The binder, an antibody Fv, covered a patch of strands and adjoining loops on a general secretion pathway GspH domain-containing protein from Legionella. This surface presented a loop bearing a phenylalanine and a histidine, with several arginines on and between the neighboring strands.

Target sequence: MFTLLLSFYLGMNANNQLKTQLFVAQHRLTQAIHYARNQALVKHSVLILHPVEQGNWAKGMVLFKDPGEHRFSHQQEVVYEWHELGGPLTITWSGFHSQDALIFSHALGHAAANGYFSIAYQGVELGRIVINRLGRLRVVNYI

Starting binder sequence: VH: QITLKESGPTLVKPTQTLTLTCTFSGFSLATRPGWDSWIRQPPGKALEWLALIDKFGENENNPSLKSRLTVTKDTSKNQVVLTMTNMDPVDTATYYCARIEKNGAFSYWGQGTLVTVSS VL: DIQMTQSPSSLSTSVGDRVTITCRASQGISTNLAWYQQKPGKAPKLLIYEASSLQSGVASRFSGSGSGTDFTFTISSLQPEDVATYFCQQSYDPPLTFGQGTKLEIK

Folding the sequences together gives this model.
Amino acid sequence: MFTLLLSFYLGMNANNQLKTQLFVAQHRLTQAIHYARNQALVKHSVLILHPVEQGNWAKGMVLFKDPGEHRFSHQQEVVYEWHELGGPLTITWSGFHSQDALIFSHALGHAAANGYFSIAYQGVELGRIVINRLGRLRVVNYI
Amino acid sequence: QITLKESGPTLVKPTQTLTLTCTFSGFSLATRPGWDSWIRQPPGKALEWLALIDKFGENENNPSLKSRLTVTKDTSKNQVVLTMTNMDPVDTATYYCARIEKNGAFSYWGQGTLVTVSS
Amino acid sequence: DIQMTQSPSSLSTSVGDRVTITCRASQGISTNLAWYQQKPGKAPKLLIYEASSLQSGVASRFSGSGSGTDFTFTISSLQPEDVATYFCQQSYDPPLTFGQGTKLEIK
Repeated sequence: MFTLLLSFYLGMNANNQLKTQLFVAQHRLTQAIHYARNQALVKHSVLILHPVEQGNWAKGMVLFKDPGEHRFSHQQEVVYEWHELGGPLTITWSGFHSQDALIFSHALGHAAANGYFSIAYQGVELGRIVINRLGRLRVVNYI
Repeated sequence: QITLKESGPTLVKPTQTLTLTCTFSGFSLATRPGWDSWIRQPPGKALEWLALIDKFGENENNPSLKSRLTVTKDTSKNQVVLTMTNMDPVDTATYYCARIEKNGAFSYWGQGTLVTVSS
Repeated sequence: DIQMTQSPSSLSTSVGDRVTITCRASQGISTNLAWYQQKPGKAPKLLIYEASSLQSGVASRFSGSGSGTDFTFTISSLQPEDVATYFCQQSYDPPLTFGQGTKLEIK
């Protein structure tokens, strides 16, 4: 009885922890996307939002001024950094124009990069952030 | 090796509904990100984009045709389906399915299927 | 809708010559432009993406340049297998639109 109740309680707390981690990751990504768009407009520059570790945004991301390559490099001017977005989560980006990064143009009338973030735990997708052509965000939760 | 193959009728009468199926081989639509599209080419003319559908079934149709077009994705069958209503002889074209995975560019194309609309 | 206008509509030249084809967008499209090769009875083949980036497996004699509204596609030294129709495509705004094509032939 006690062992079964403890296992059930620990299972419930683990699920609530994942829900909290998902919410925090989605909120931080949403804030970063809005910040990056605003910075591209203010600076009249093309900015790149790129993960610190290729293919996994959960380890952090960097916003930098694009020197014309649309890629992270050692010589880029860093605008801002985010660290530890999701702990044990895996966060991946799939973009219409780039699979490696989000590209924010300063051009009038052009929306932010369209695509989606997938947020997963141990291979199981927990939620998404979908960015449409107009730069509108849609948050999707599966837990 | 990724391949796309269009299938469906090659002859359709005016006013009928055309249904074309694109079958993907070499990967799973359920797991591989991308934007799948239908594109047509009338004989001797420019390509015309018809519709785009993403991994999650969010789609965008060419506004000039959007009331006639339905695009669906069935990941369990690894297929994308185009339905086009009220066919007219001006719709005679080779119909392609094609896929964007990055850069807004169609890196994968089916062989195409000629659809003729006549009495 | 963004119109894509190509020039010339056809071109006849000799093996080894430099070929230049232009594409103009009716509004700025940044670098969201691709170039395709289409041989008769075949599906298009992607050559250049993002205005200037060479697709994997495409010969280095093909190149592209430009941004905004004016774009150029170049074959540095024409080969017999390059006889085809070439066209551009913008991906900046739906509907995605294609140029009318440039038919390339050998004299």

Binder residues are marked HC (heavy chain) or LC (light chain), and unmarked residues belong to the target. Numbering is sequential along each chain. All structures and effects on binding came from computation, not experiment.

In the starting model, HC W35, HC L52 and HC I100 gathered around F96, while CDR-H3 formed main-chain hydrogen bonds with F96 and H97. Salt bridges joined HC E58 to R138 and LC D93 to R133. Each variant was built on the best design at that point, termed the working design, and compared with it.

## Variant 1: LC S91→H

In short, LC S91→H was predicted to weaken binding. In CDR-L3, the serine had hydrogen-bonded to H97 through its backbone. The variant could not be placed reliably on the target, so crowding by the larger ring was only a possible explanation. The serine was kept.

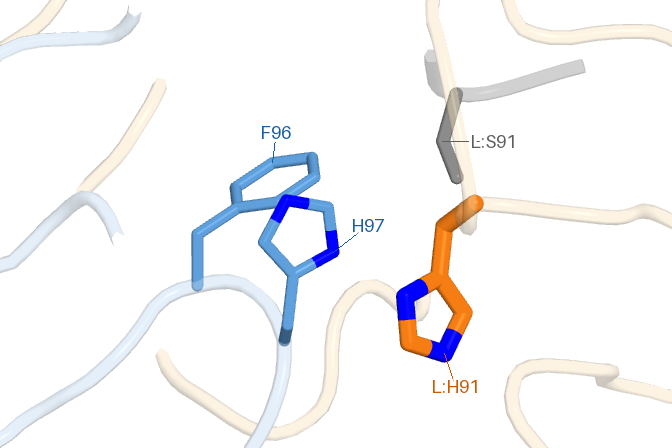
LC S91→H near F96 and H97, with the old side chain in gray, the new one in orange and target residues in blue. Dashes in these pictures mark polar contacts in a single prediction; the discussion ignores those that don't recur across predictions.

## Variant 2: LC Y92→E

With LC Y92→E introduced, predicted affinity fell. The CDR-L3 tyrosine had rested against H110, and a charged glutamate may have been a poor substitute for its aromatic surface. No dependable model of the new complex emerged, and the mutation was dropped.

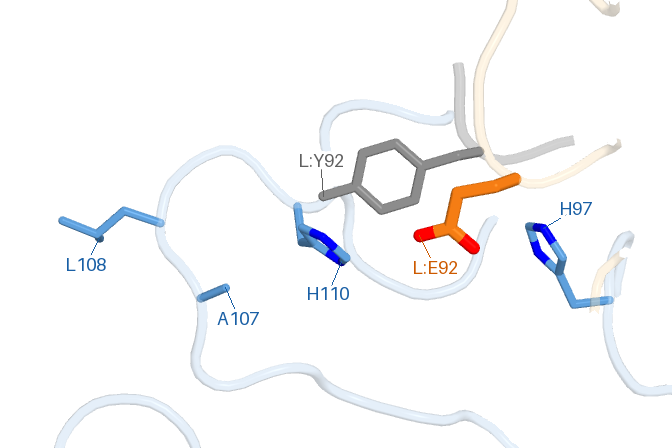
LC Y92→E with H97, A107, L108 and H110.

## Variant 3: LC P94→Q

The change was LC P94→Q, and the computed verdict was neutral for binding. Glutamine preserved the contact of this CDR-L3 proline with R133 and added a hydrogen bond to it. That bond may have merely replaced interactions with water. The working design was unchanged.

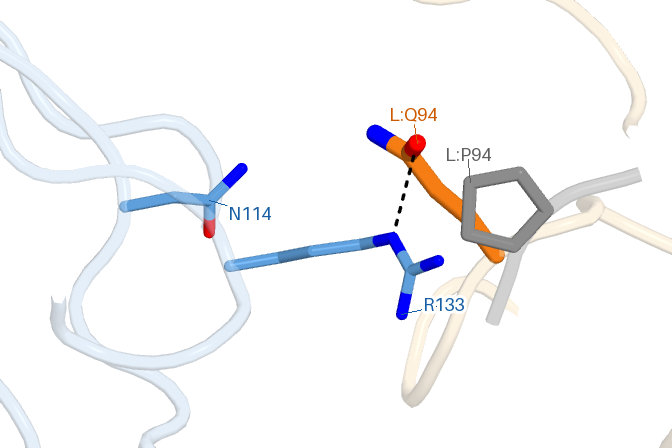
LC P94→Q beside N114 and R133.

## Variant 4: HC E58→Y + HC N103→G

In brief, HC E58→Y + HC N103→G made modelled binding much worse. The CDR-H2 glutamate had paired with R138, and the CDR-H3 asparagine had bonded main chain to main chain with F96 and H97. Tyrosine removed the charge, and glycine may have loosened the loop, but the binding geometry was uncertain and the two effects could not be separated. Neither mutation was retained.

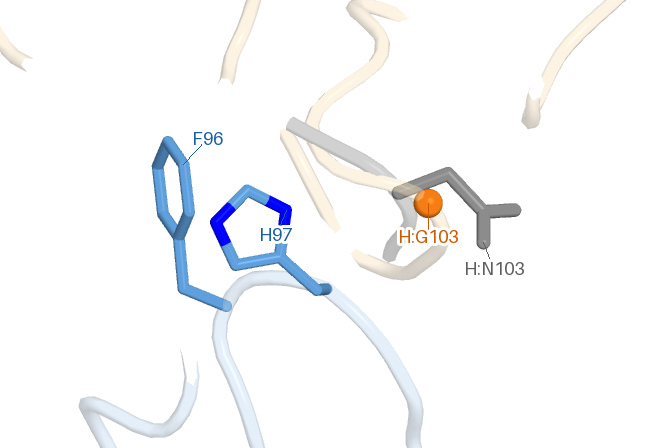
HC N103→G with F96 and H97.

## Variant 5: HC N103→S

With HC N103→S in place, modelled affinity held steady. Serine maintained the main-chain hydrogen bond with F96, though not that with H97. Because the pairing used backbone atoms, it apparently did not require asparagine. The mutation was not adopted.

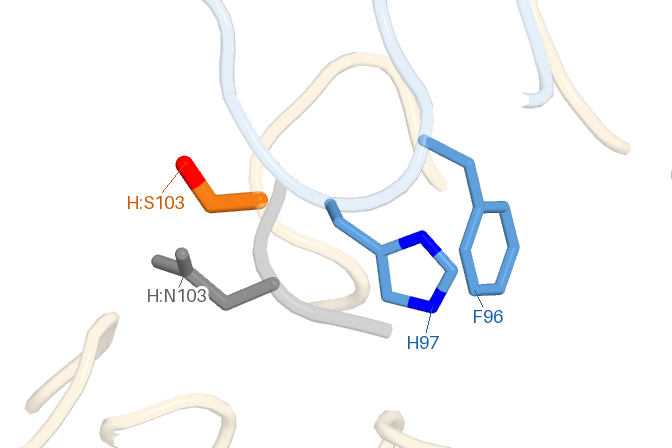
HC N103→S with F96 and H97.

## Variant 6: HC K55→H

For HC K55→H, the predicted verdict was stabilizing for binding. The CDR-H2 lysine had only grazed Y116, whereas histidine settled against V130 and the binder shifted on the target. HC F56 moved from Y116 and R128 to R138, HC P33 met R128, and HC W35 reached N114, while HC E101 lost its backbone bond to Q99. A compact, largely neutral ring plausibly suited these arginine-bearing strands better than a flexible cation. This variant became the working design.

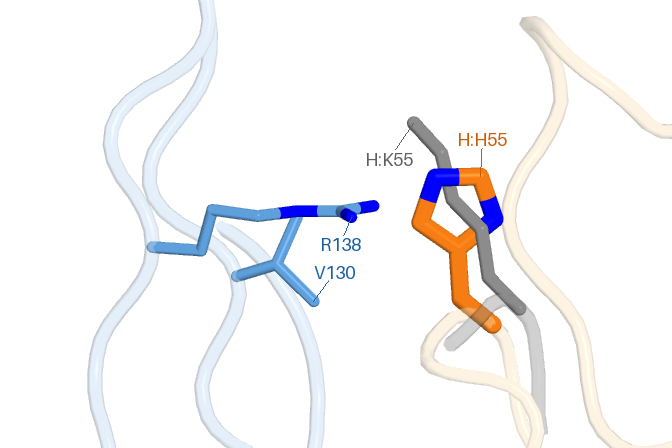
HC K55→H with V130 and R138, the previous binder superimposed on the new pose.

## Variant 7: LC S53→K

The short version for LC S53→K was that predicted binding stayed about the same. Neither residue at this CDR-L2 position made persistent contact with the target, leaving the added charge without a partner. The serine stayed.

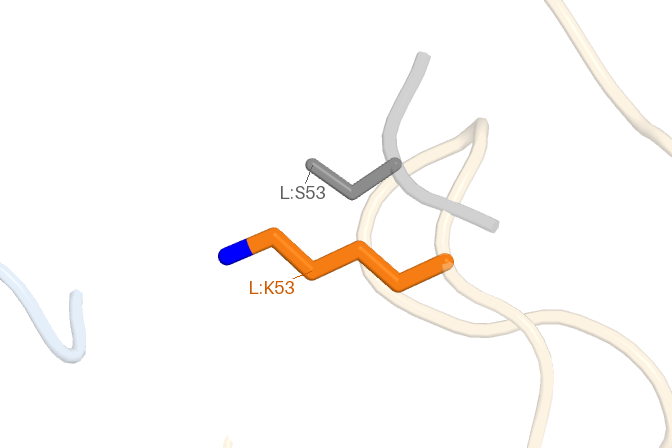
LC S53→K, with no target residue near enough to be drawn.

## Variant 8: LC S53→K + LC P94→Y

With LC S53→K + LC P94→Y introduced, predicted affinity stayed about level. The lysine again lay outside the interface. Where the proline now only brushed R133, tyrosine lay against both R133 and F96, but HC L52 lost its own contact with F96. The gain and loss may have offset each other, and the pair was not carried forward.

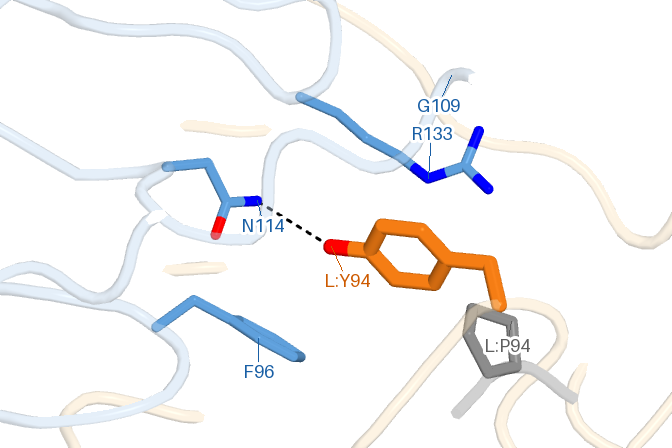
LC P94→Y with F96, G109, N114 and R133.

## Variant 9: HC G57→D

The mutation HC G57→D was computed to stabilize binding. Neither glycine nor aspartate at this CDR-H2 position touched the target consistently, so direct contacts did not explain the gain. Nearby, however, HC H55 came against G115 and acquired hydrogen bonds to the backbones of G115 and I131. HC L52 and LC L96 lost contact with F96, and LC Y92 lost a backbone bond to H97. Aspartate may have restrained the loop or complemented the local positive charge. It joined the working design.

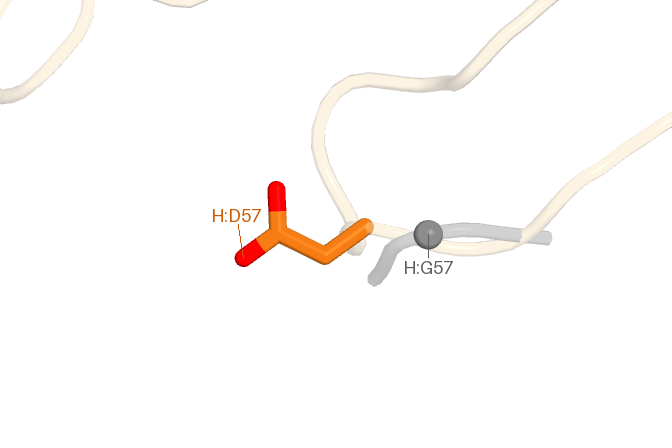
HC G57→D, with no target residue close enough to be shown.

## Variant 10: HC N103→V + LC P94→Y

In short, HC N103→V + LC P94→Y was predicted to improve binding. Valine extended the main-chain pairing from F96 to include G95 and nestled against S98 and Q99, consistent with the preference of β-branched residues for an extended backbone. Tyrosine kept the proline's contact with R133 and added F96. LC N32 and LC Y92 gained hydrogen bonds with H97, and LC L96 returned to F96.

The tyrosine had brought no evident gain in variant 8, but the background differed and valine was never tried alone, so the credit belonged to the pair. Both mutations were carried forward.

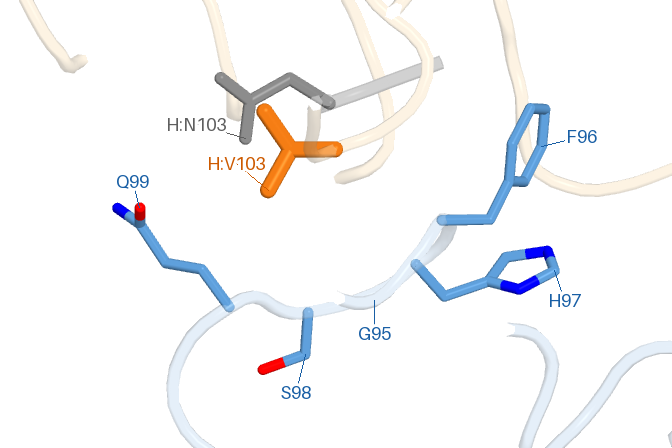
HC N103→V alongside G95, F96, H97, S98 and Q99.

## Variant 11: HC E58→V

With HC E58→V introduced, predicted affinity fell sharply. In the working design, the glutamate lay against N132 and hydrogen-bonded to it, whereas valine touched L134 instead. HC H55 lost its hold on N114 and G115, and new contacts from its backbone to R138 and from HC F56 to I131 evidently did not compensate. The polar link to N132 may have helped position CDR-H2. The glutamate was retained.

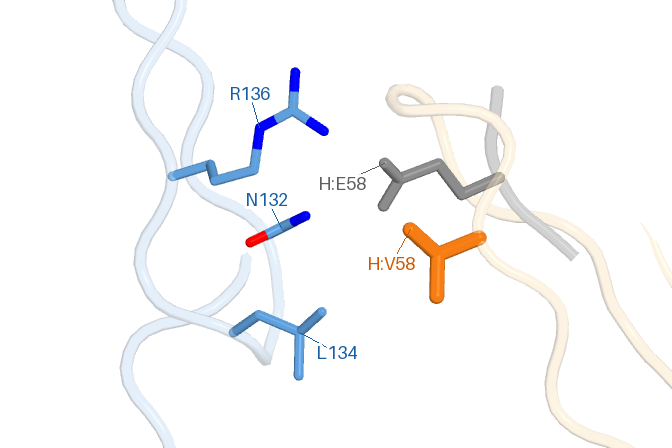
HC E58→V with N132, L134 and R136.

## Variant 12: HC P33→G

The change was HC P33→G, and the modelled verdict was strongly destabilizing for binding. The CDR-H1 proline had fitted against Y116 and R128, which glycine scarcely reached. HC H55 also lost its hydrogen bonds to N114 and the G115 backbone. Removing the ring probably cost both contact surface and loop rigidity, and the variant was set aside.

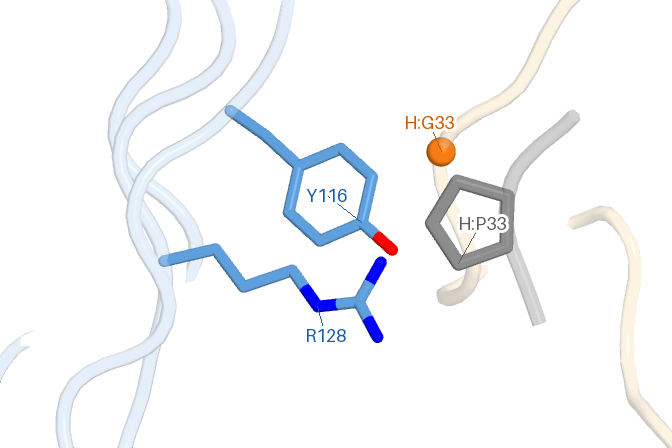
HC P33→G beside Y116 and R128.

## Variant 13: HC E58→M

Put briefly, HC E58→M was predicted to give far weaker binding. Like valine, methionine exchanged the interactions with N132 for contact with L134, and HC H55 again disengaged from N114 and G115. Since methionine roughly matches glutamate in length, reach alone seemed insufficient without the carboxylate. The working design stood.

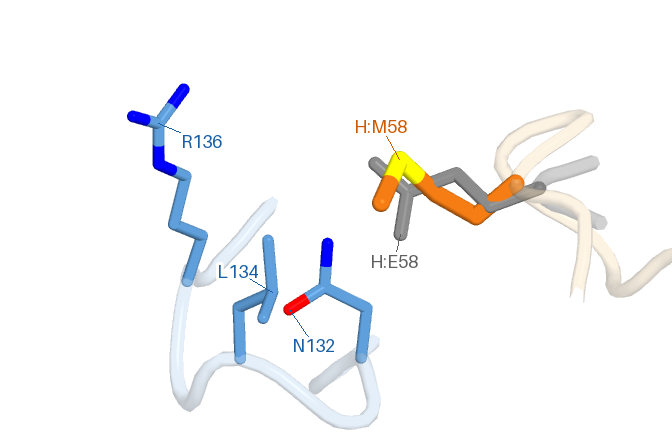
HC E58→M with N132, L134 and R136.

## Variant 14: HC H55→D

With HC H55→D in place, computed affinity declined. Aspartate still touched V130 and made a backbone bond to R138, but lacked the histidine's hydrogen bonds to N114, G115 and I131. Contacts rearranged elsewhere too: HC T31 switched from R128 to Y142, LC S91 left F96, and LC Y92 lost its bond to H97. As histidine outperformed both lysine and aspartate, its shape and bonding pattern appeared more useful here than either charge. It was kept.

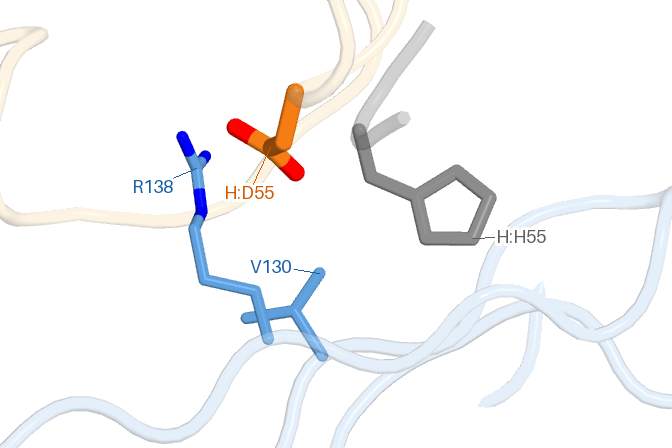
HC H55→D with V130 and R138, the previous binder superimposed on the new pose.

## Variant 15: LC S30→H

For LC S30→H, the predicted verdict was neutral for binding. The CDR-L1 serine had made only glancing contact with H70, and histidine found no lasting partner. A salt bridge appeared between HC E58 and R136 without evident benefit. The mutation was not taken up.

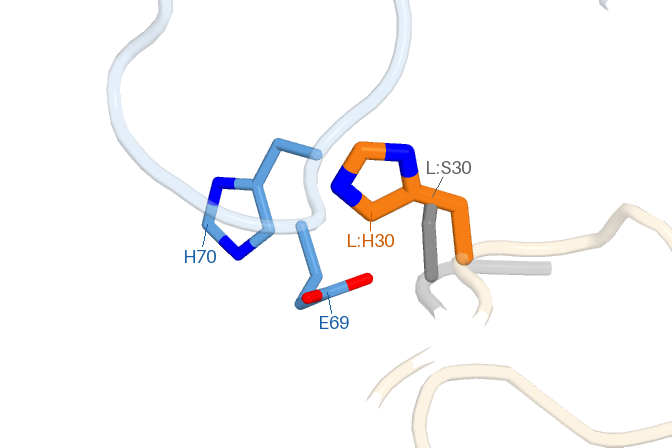
LC S30→H near E69 and H70.

## Variant 16: LC N32→Y

The upshot of LC N32→Y was a large predicted loss of binding. The CDR-L1 asparagine had hydrogen-bonded to the H97 backbone, whereas tyrosine simply leaned on that residue. Across the interface, HC H55 lost its bonds to N114, G115 and I131, suggesting that the bulky ring disturbed the seating of both chains. The asparagine remained.

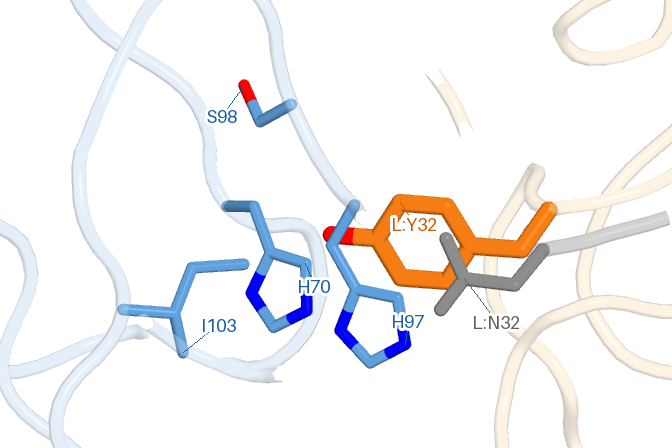
LC N32→Y with H70, H97, S98 and I103.

## Variant 17: HC E58→D + LC Y94→F

With HC E58→D + LC Y94→F introduced, expected affinity dropped. The shorter aspartate kept a hydrogen bond to N132 but no longer fitted closely against it, while phenylalanine preserved the tyrosine's contacts with F96 and R133. HC H55 lost its bonds to N114 and G115, although its backbone gained one to R138, HC F56 reached I131 and LC S30 bonded to E69. The resemblance to variant 11 pointed toward the shortened acid, but an effect of the missing hydroxyl could not be excluded. Neither mutation was kept.

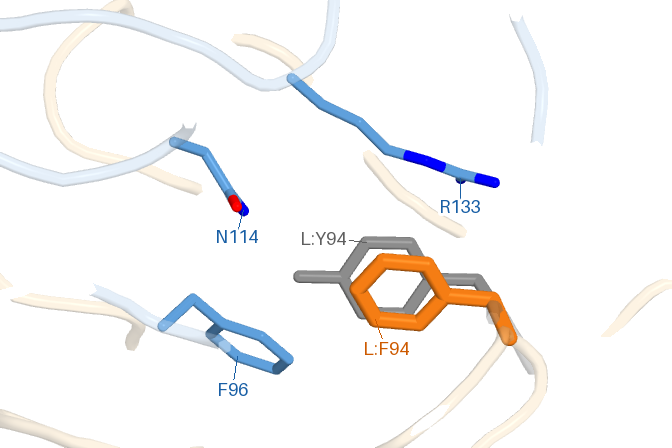
LC Y94→F with F96, N114 and R133.

## Final design and target preferences

The best design was variant 10, which carried HC K55→H + HC G57→D + HC N103→V + LC P94→Y. It was predicted to bind far better than the starting Fv, and its interface was modelled with moderate confidence.

Final binder sequence: VH: QITLKESGPTLVKPTQTLTLTCTFSGFSLATRPGWDSWIRQPPGKALEWLALIDHFDENENNPSLKSRLTVTKDTSKNQVVLTMTNMDPVDTATYYCARIEKVGAFSYWGQGTLVTVSS VL: DIQMTQSPSSLSTSVGDRVTITCRASQGISTNLAWYQQKPGKAPKLLIYEASSLQSGVASRFSGSGSGTDFTFTISSLQPEDVATYFCQQSYDYPLTFGQGTKLEIK

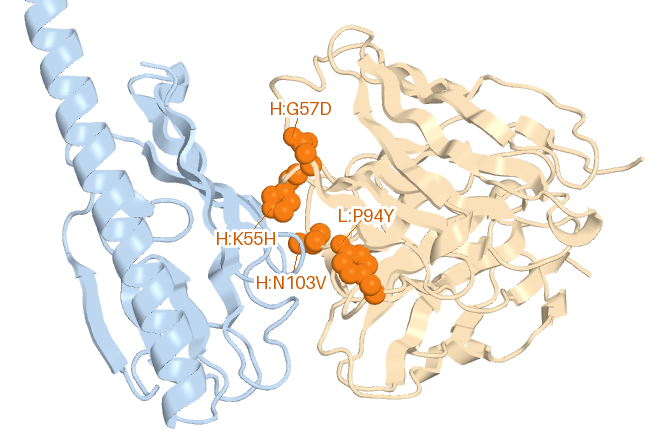
The final complex, with the target in pale blue, the binder in pale orange and side chains that differ from the start as orange spheres.

The predictions favored a binder that enclosed F96 and hydrogen-bonded to the backbone around it. HC W35, HC I100, LC S91, LC Y94 and LC L96 formed the largely hydrophobic enclosure, while HC V103 and HC G104 supplied main-chain pairing. Valine at HC 103 and tyrosine at LC 94 were favored as a combination. Near H97, small polar residues were preferred to rings at LC 32 and LC 91, and tyrosine to glutamate at LC 92.

On the neighboring strands, the models favored a rigid proline at HC 33 against Y116 and R128, a histidine at HC 55 bonding to N114, G115 and I131, and a glutamate at HC 58 reaching N132. Aspartate at HC 57 appeared to help indirectly. The aromatic HC F56 and a salt bridge from HC E60 to R133 added to this side of the interface, although neither was varied.

The predictions argued against hydrophobic residues at HC 58, glycine at HC 33, a bulky ring at LC 32, and lysine or aspartate at HC 55, while mutations at the peripheral LC 30 and LC 53 offered nothing. Every large loss with an interpretable structure disrupted hydrogen bonds from HC H55, so the favored designs kept that histidine seated while holding the F96 loop.